A proline wedged between a glutamate and an aspartate marks this site on the target, a tail protein from a viral metagenome. The binder is a nanobody, numbered sequentially along its chain rather than by an antibody scheme. Every structure and binding change described here is a computer prediction, not an observation.

Target sequence: MADFRTIVNVAALAAFSDAGAEVVFGFEADSQLIINQSTIDVEISWDGQNVHKVLRPNEPDVATSWDHHKRTRVYVRRGAVPPGVANVEIIAATK

Starting nanobody: QVQLVESGGGSVQAGGSLRLSCAASGSTFGISLMGWYRQAPGKQRELVAAIASVGLTAYADFVKGRFTISRDNAKNTVYLQMNSLKPEDTAVYYCKASRKDRYDPYDNIDYWGQGTQVTVSS

Predicted complex (target, then binder):
């Protein structure tokens, strides 16, 4: 099982185009588990253009991909200005 | 409709252990994510641990290393093994289950249990 896990501080990430907003897994992932460990809404994009999911504070979400739509990355940004650090944990894996 | 029933709560001394269980029943097809939240008096409800049906797990920073989430797919049951308990862990623990919306695969439908009390005395 290929695995990827990181924590991203989105406090300075206002746009999906900001440096650090693009999280590259290094492989074609079958599944992702993303957890908003912050006190603000966090916005998720799979294409870097559209918001596909808004994660409320302390909200986890799981996503899966079809073979021909397997994901190699995810984009994250803040949905509001946080009082400090705004951590999001991103986990991606095959199978 | 999905019903979630928590059990295993109670009172223990600091340093002790408890194992919480959450059994899901009803229309459980398609549940992709289960997890535990807790809420202490005067505080906001916070995530403790989550487990996806595909086996991925994640933990809040404050509980890593002390708690372990697991799932028995045959029983549609999720567990939280809580070791090295501290008085700060005193809270009502809630089970949550989520499935993807049939018409919007980016959106979740959530179900909550009624909660189980955990009290850790010094």
């Amino acid at each position: 099982m290929a695995d990827f896990r990181t924590i991203v501080n989105v406090a300075a990430l206002a746009a999906f185009s900001d440096a650090g907003a693009e999280v590259v897994f290094g492989f074609e992932a079958d599944s992702q588990l993303i957890i908003n460990q912050s006190t603000i809404d966090v916005e998720i994009s799979w294409d870097g253009q559209n918001v596909h999911k808004v994660l409320r504070p302390n909200e986890p979400d799981v996503a899966t991909s079809w073979d021909h739509h397997k994901r190699t990355r995810v984009y994250v940004r803040r949905g509001a200005v946080p009082p400090g650090v705004a951590n999001v944990e991103i986990i991606a894996a095959t199978k | 409709q999905v019903q979630l029933v928590e059990s295993g709560g109670g009172s223990v001394q600091a340093g002790g252990s408890l194992r919480l269980s959450c059994a899901a029943s009803g229309s459980t097809f398609g549940i992709s994510l289960m997890g535990w939240y807790r809420q202490a008096p005067g505080k906001q409800r916070e995530l403790v641990a989550a487990i996806a049906s595909v086996g991925l797990t994640a933990y809040a920073d404050f509980v890593k290393g002390r708690f372990t989430i697991s799932r028995d797919n045959a029983k549609n049951t999720v567990y939280l093994q809580m070791n090295s308990l501290k008085p700060e862990d005193t809270a009502v623990y809630y089970c949550k289950a989520s499935r993807k919306d049939r018409y919007d695969p980016y959106d979740n439908i959530d179900y909550w249990g009624q909660g189980t009390q955990v009290t850790v005395s010094s």

Every swap is made in the binder, and each variant is built on and compared with the incumbent, the best design so far.

What do L33→D in CDR1 and Y106→K in CDR3 do? The variant scores far below the starting design. Binder L33 lies against target P60, D61 and V62, while Y106 rests on target W46 and H52 and hydrogen-bonds to K53 through the backbone. The variant cannot be placed reliably. An aspartate beside target D61 may be repelled, though either swap could be responsible.

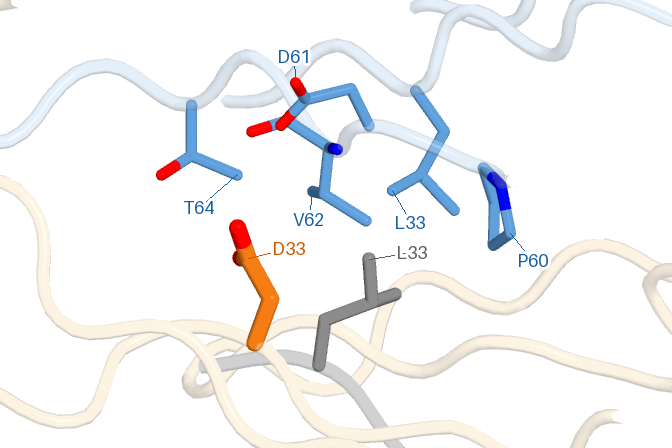
Binder L33→D near target P60, D61 and V62, with the old side chain gray, the new one orange and target residues blue. Only one of the repeated predictions is pictured each time, with dashes for its possible hydrogen bonds; the text counts only contacts that most of the models share.

How about Y59→E in CDR2 with Y106→W? The score is essentially unchanged, and the incumbent stays. Glutamate loses the backbone hydrogen bond from binder Y59 to target Q37. Tryptophan keeps target W46 and the K53 bond but leaves H52. Either these losses matter little or the larger ring offsets them.

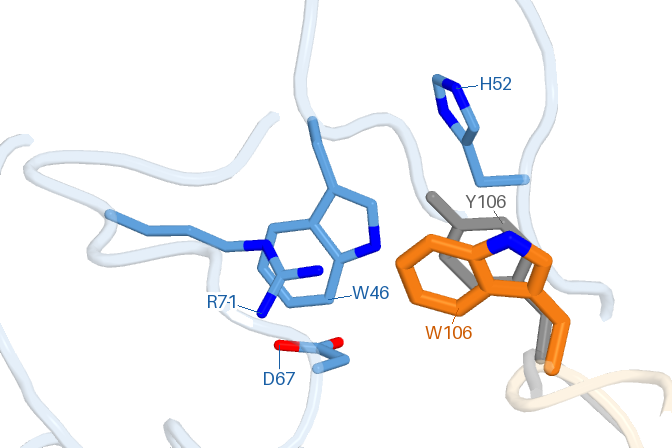
Binder Y106→W with target W46, H52, D67 and R71.

What follows from L56→V in CDR2, with K100→R and Y106→G in CDR3? Binding becomes far less likely, by the model, and no trustworthy pose emerges. Binder L56 normally covers target S31, Q32, L33 and I91, and K100 makes a salt bridge to target D61 and a hydrogen bond to the V62 backbone. Shortening the leucine and removing the ring plausibly cost surface contact, but the three effects cannot be separated.

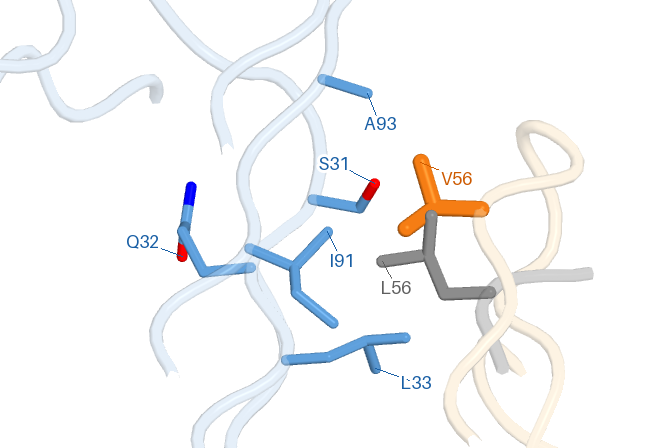
Binder L56→V with target S31, Q32, L33 and I91.

Where do S32→D in CDR1 and V54→S in CDR2 lead? This variant scores above the incumbent and replaces it. Binder V54 only grazes target S31, T64 and K95, whereas serine hydrogen-bonds to S31. Binder position 32 goes from brushing target V62 to having no lasting contact. The new bond may help, but it is not tested alone.

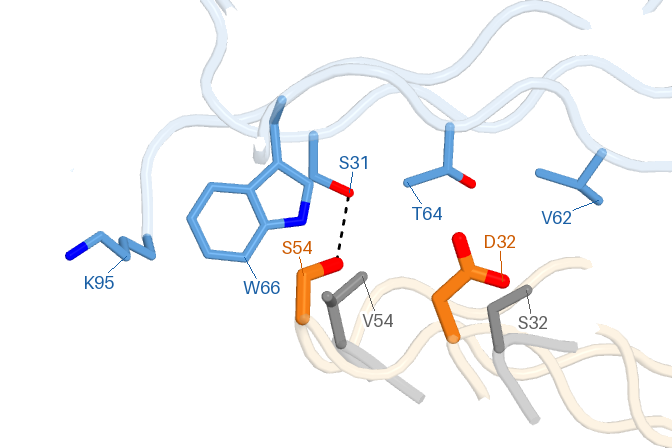
Binder V54→S and S32→D with target S31, V62, T64 and K95.

What comes of T57→S in CDR2 and N108→D in CDR3? The result is about level, so neither is kept. Serine preserves the backbone hydrogen bond to target R5. Binder N108 sits loosely by target K53 and D61; aspartate forms a salt bridge with K53 but approaches the acidic E59 and D61. Attraction and repulsion may cancel.

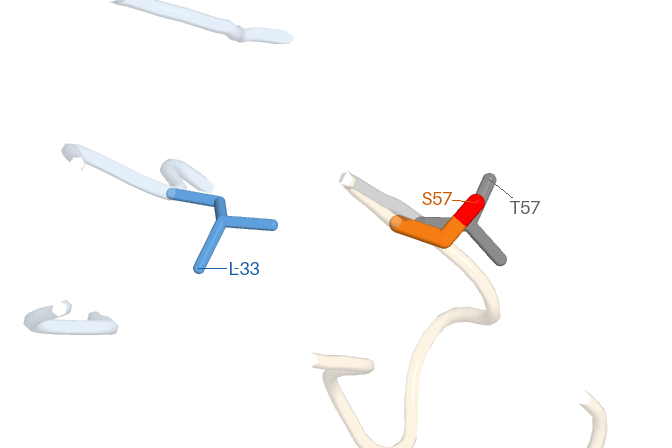
Binder T57→S beside target L33.

How does A52→Y in CDR2 fare with Y106→H? The pair scores far below the incumbent, with no dependable placement. Binder A52 makes no persistent contact here, and tyrosine may be too large for its space. Histidine also changes the ring facing target W46 and H52, so the cause is unresolved.

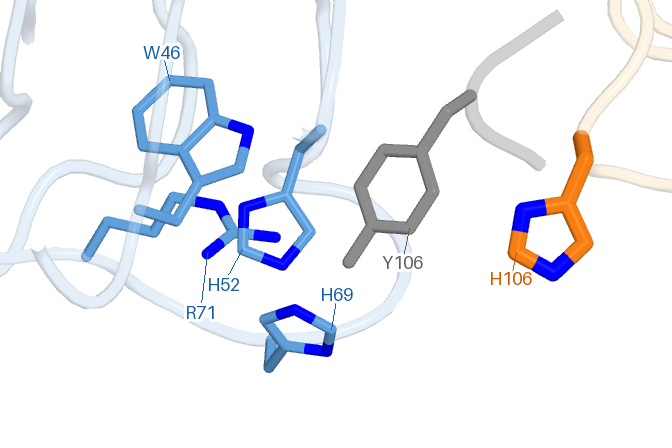
Binder Y106→H with target W46 and H52, the variant laid onto the earlier design's pose.

And L56→G with Y106→F? By the model, this variant is much less likely to bind, and its pose is uncertain. Phenylalanine removes only a hydroxyl, whereas glycine removes the whole side chain covering target L33 and I91. That makes binder position 56 the stronger suspect, though unproven.

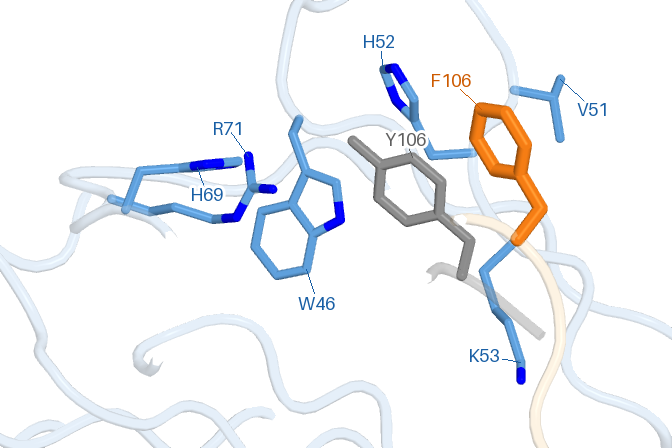
Binder Y106→F with target W46, H52 and K53, the variant laid onto the earlier design's pose.

What happens with L33→Y, K100→Q and Y106→R? The score hardly moves, and the incumbent remains. The binder shifts: its Y33 extends the leucine's contact with target V62 to P60 and D61 and hydrogen-bonds to the P60 backbone. Binder R106 leaves target W46, lies along V51, H52 and K53, and pairs backbones with target V54. Position 100 trades a faint contact with target V62 for one with K53, and binder S54 loses its bond. Gains and losses seem to balance.

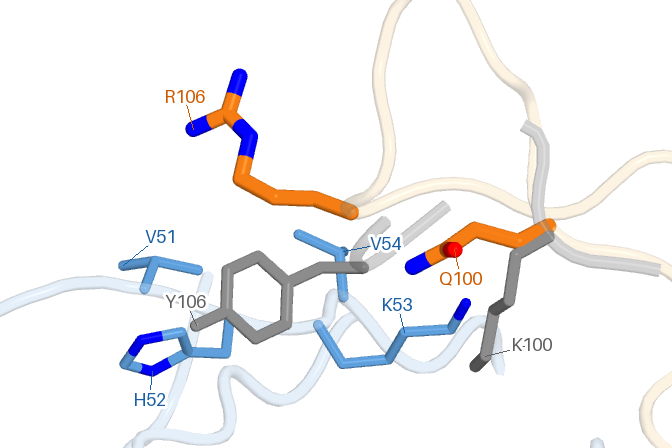
Binder Y106→R and K100→Q with target V51, H52, K53 and V54, the old binder laid onto the new pose.

What is the effect of Y106→N and D107→K in CDR3? The model rates binding more likely, and this becomes the incumbent. Asparagine gives up target W46 but keeps the H52 contact and K53 bond, adding a hydrogen bond to the H52 backbone. An exposed strand backbone may suit a small amide. Binder position 107 has no stable contact before or after, though its charge reversal could contribute near this acidic surface.

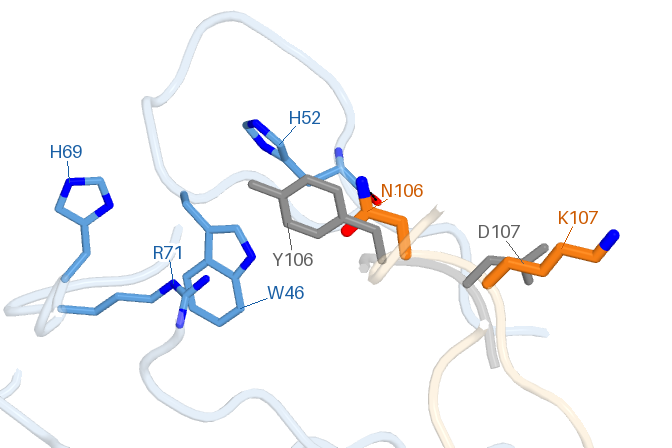
Binder Y106→N and D107→K with target W46, H52, H69 and R71.

What do A50→V and S54→V, both in CDR2, bring? There is no clear difference, and neither is retained. Binder V50 meets target P60 as alanine does, and V54 exchanges the bond to target S31 for contact with S31 and K95. In the binder's framework, Y37 gains a hydrogen bond to the target N58 backbone while L47 leaves target I35 and P60. The serine's bond appears replaceable.

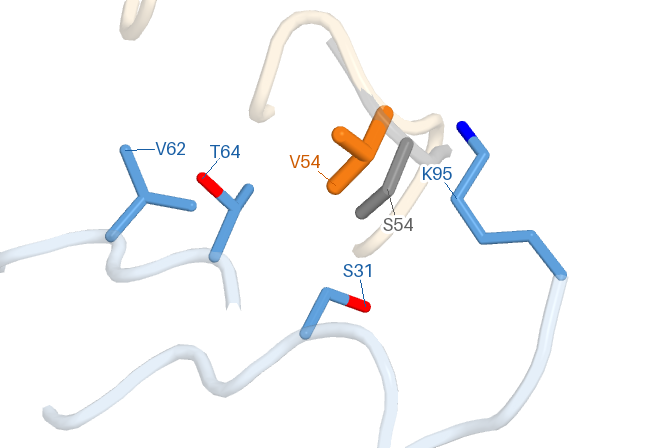
Binder S54→V with target S31, V62, T64 and K95.

How do A52→G, T57→P and N106→P turn out? They score far below the incumbent, leaving no credible pose. Glycine removes the methyl now touching target V62. Proline restricts the backbone and lacks an amide hydrogen, so it may disturb binder T57's bond to target R5 and N106's bonds to target H52 and K53.

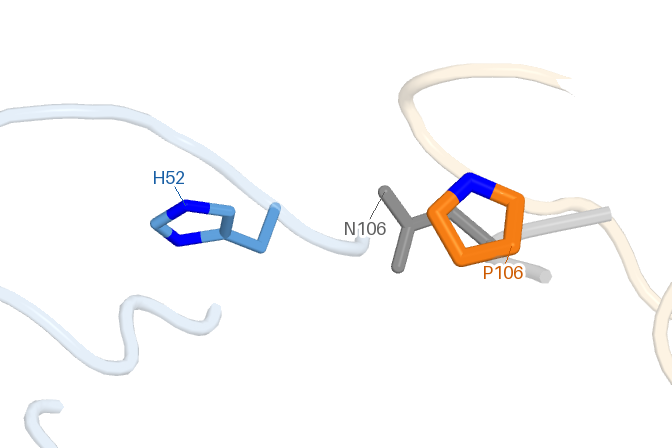
Binder N106→P beside target H52.

What about L56→M with Y59→H? This variant scores below the incumbent. Methionine keeps the leucine's partners and also reaches target A92 and A93, but histidine loses the bond to target Q37 and merely skims E89. Wider contact does not ensure a gain. Since Y59→E loses that bond in a variant that stays level, the bond alone is an incomplete explanation.

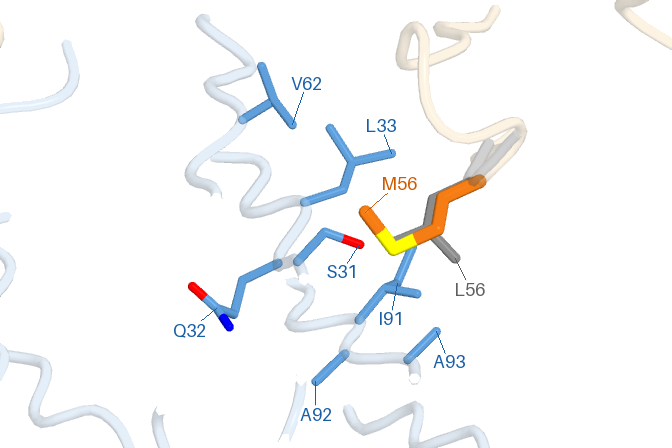
Binder L56→M with target L33, I91, A92 and A93.

Where does S54→V land alongside Y59→F? Binding is less likely, by the model. The hydrogen bonds to target S31 and Q37 both give way to glancing contacts. Each is lost in an earlier variant without a net penalty, so losing both together may be what matters.

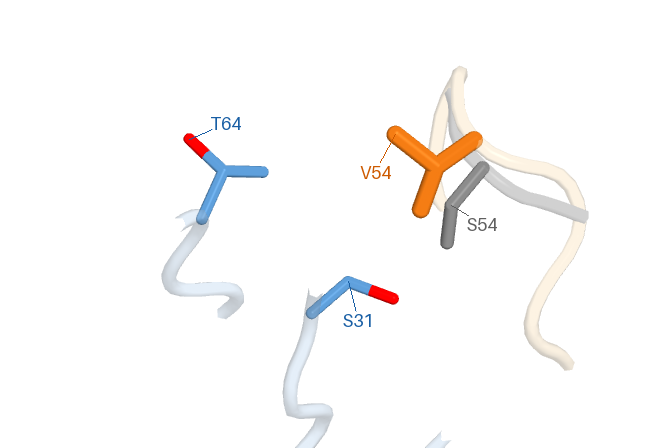
Binder S54→V with target S31 and T64.

What results from S54→N and A58→M in CDR2, with P105→V in CDR3? The score falls far below the incumbent's. Asparagine keeps the bond to target S31, and valine just reaches target H69. Binder A58 touches target I35; methionine adds target L33, E89 and I91. Meanwhile binder L33, A50 and L56 lose target D61, P60 and S31, respectively. The bulk may pry the surfaces apart, although losing proline could also loosen CDR3.

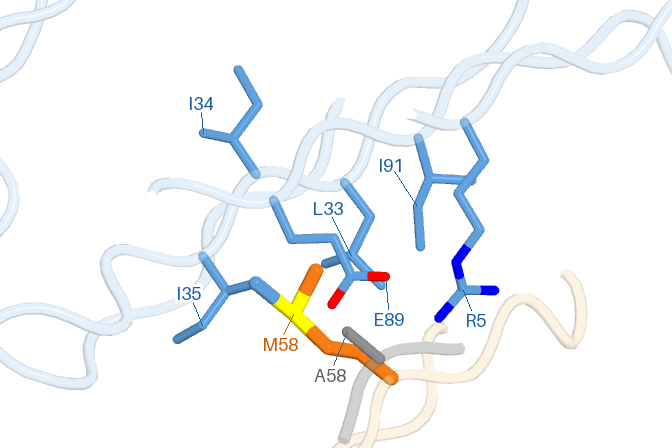
Binder A58→M with target R5, L33, I35, E89 and I91.

What do A50→T, S54→V and A58→G do together? They score above the incumbent and are carried forward. Binder G58 only brushes target R5, L33 and I35, while T50 adds I35 to its P60 contact. Binder V54 lacks the bond to target S31, and N106 no longer lies against target H52. Framework L47 leaves target I35 and P60, and both it and binder Y37 hydrogen-bond with target N58. Glycine may let the surfaces settle closer, with threonine covering I35, but no swap is isolated.

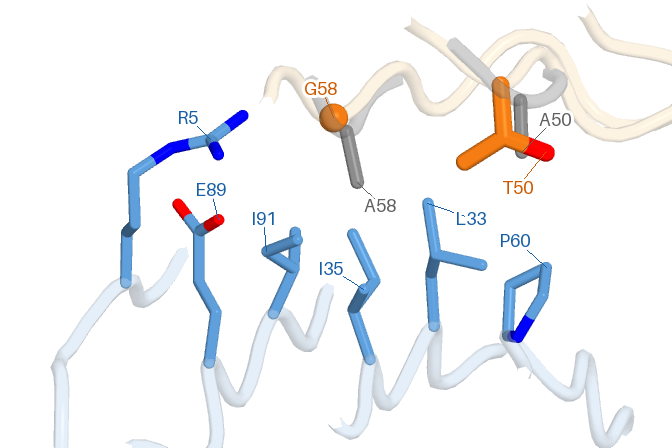
Binder A58→G and A50→T with target R5, L33, I35 and P60.

How does G58→I with K100→R compare? The model finds binding far less likely. Isoleucine presses against target L33, I35, E89 and I91, while binder Y37 and L47 lose contacts with target N58, and T50 cedes I35 to L47. Arginine keeps the bond to the target V62 backbone but loses the D61 salt bridge. The echo of A58→M suggests crowding, though arginine may share the blame.

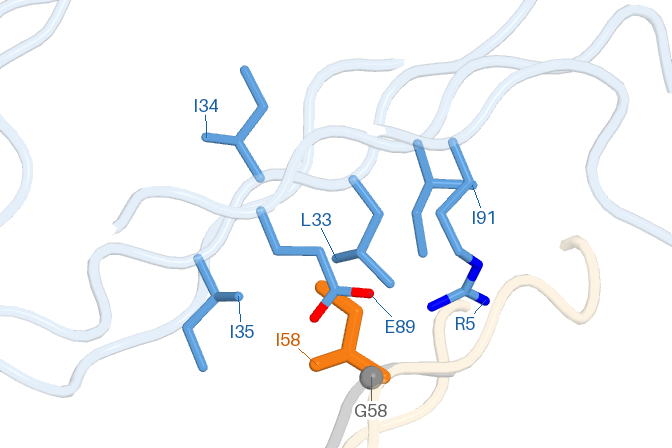
Binder G58→I with target R5, L33, I35, E89 and I91.

The best design carries S32→D, A50→T, A58→G, Y106→N and D107→K, with position 54 back at valine. It scores far above the start, and its modelled interface is well defined.

Final nanobody: QVQLVESGGGSVQAGGSLRLSCAASGSTFGIDLMGWYRQAPGKQRELVATIASVGLTGYADFVKGRFTISRDNAKNTVYLQMNSLKPEDTAVYYCKASRKDRYDPNKNIDYWGQGTQVTVSS

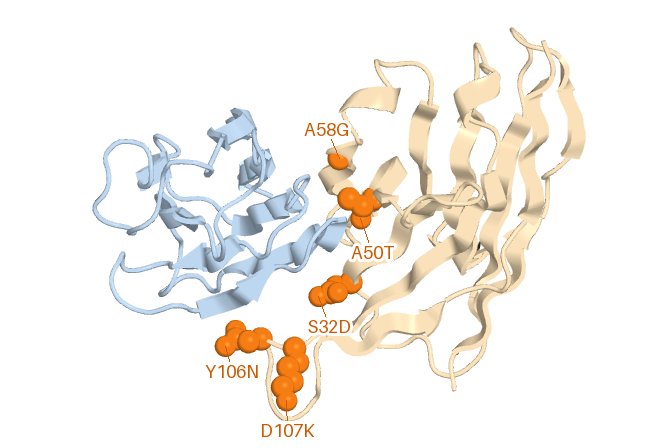
The final complex, with the target pale blue, the binder pale orange and side chains that differ from the start as orange spheres.

The predictions favor covering target P60 and V62 with binder L33, T50 and a small A52, and target L33 and I91 with a leucine at binder position 56. Binder position 58 seems best kept tiny. Polar contacts complete the interface: binder K100 with target D61, N106 with the H52 and K53 backbone, N108 with E59, T57 and Y59 through backbone bonds with R5 and Q37, and framework Y37 and L47 with N58. Binder position 54 can be serine or valine, depending on its neighbors. The predictions argue against bulk at 52 or 58, shortening 56, an acid at 33, arginine at 100 and proline at 57 or 106, although each of those swaps is tested only in combination.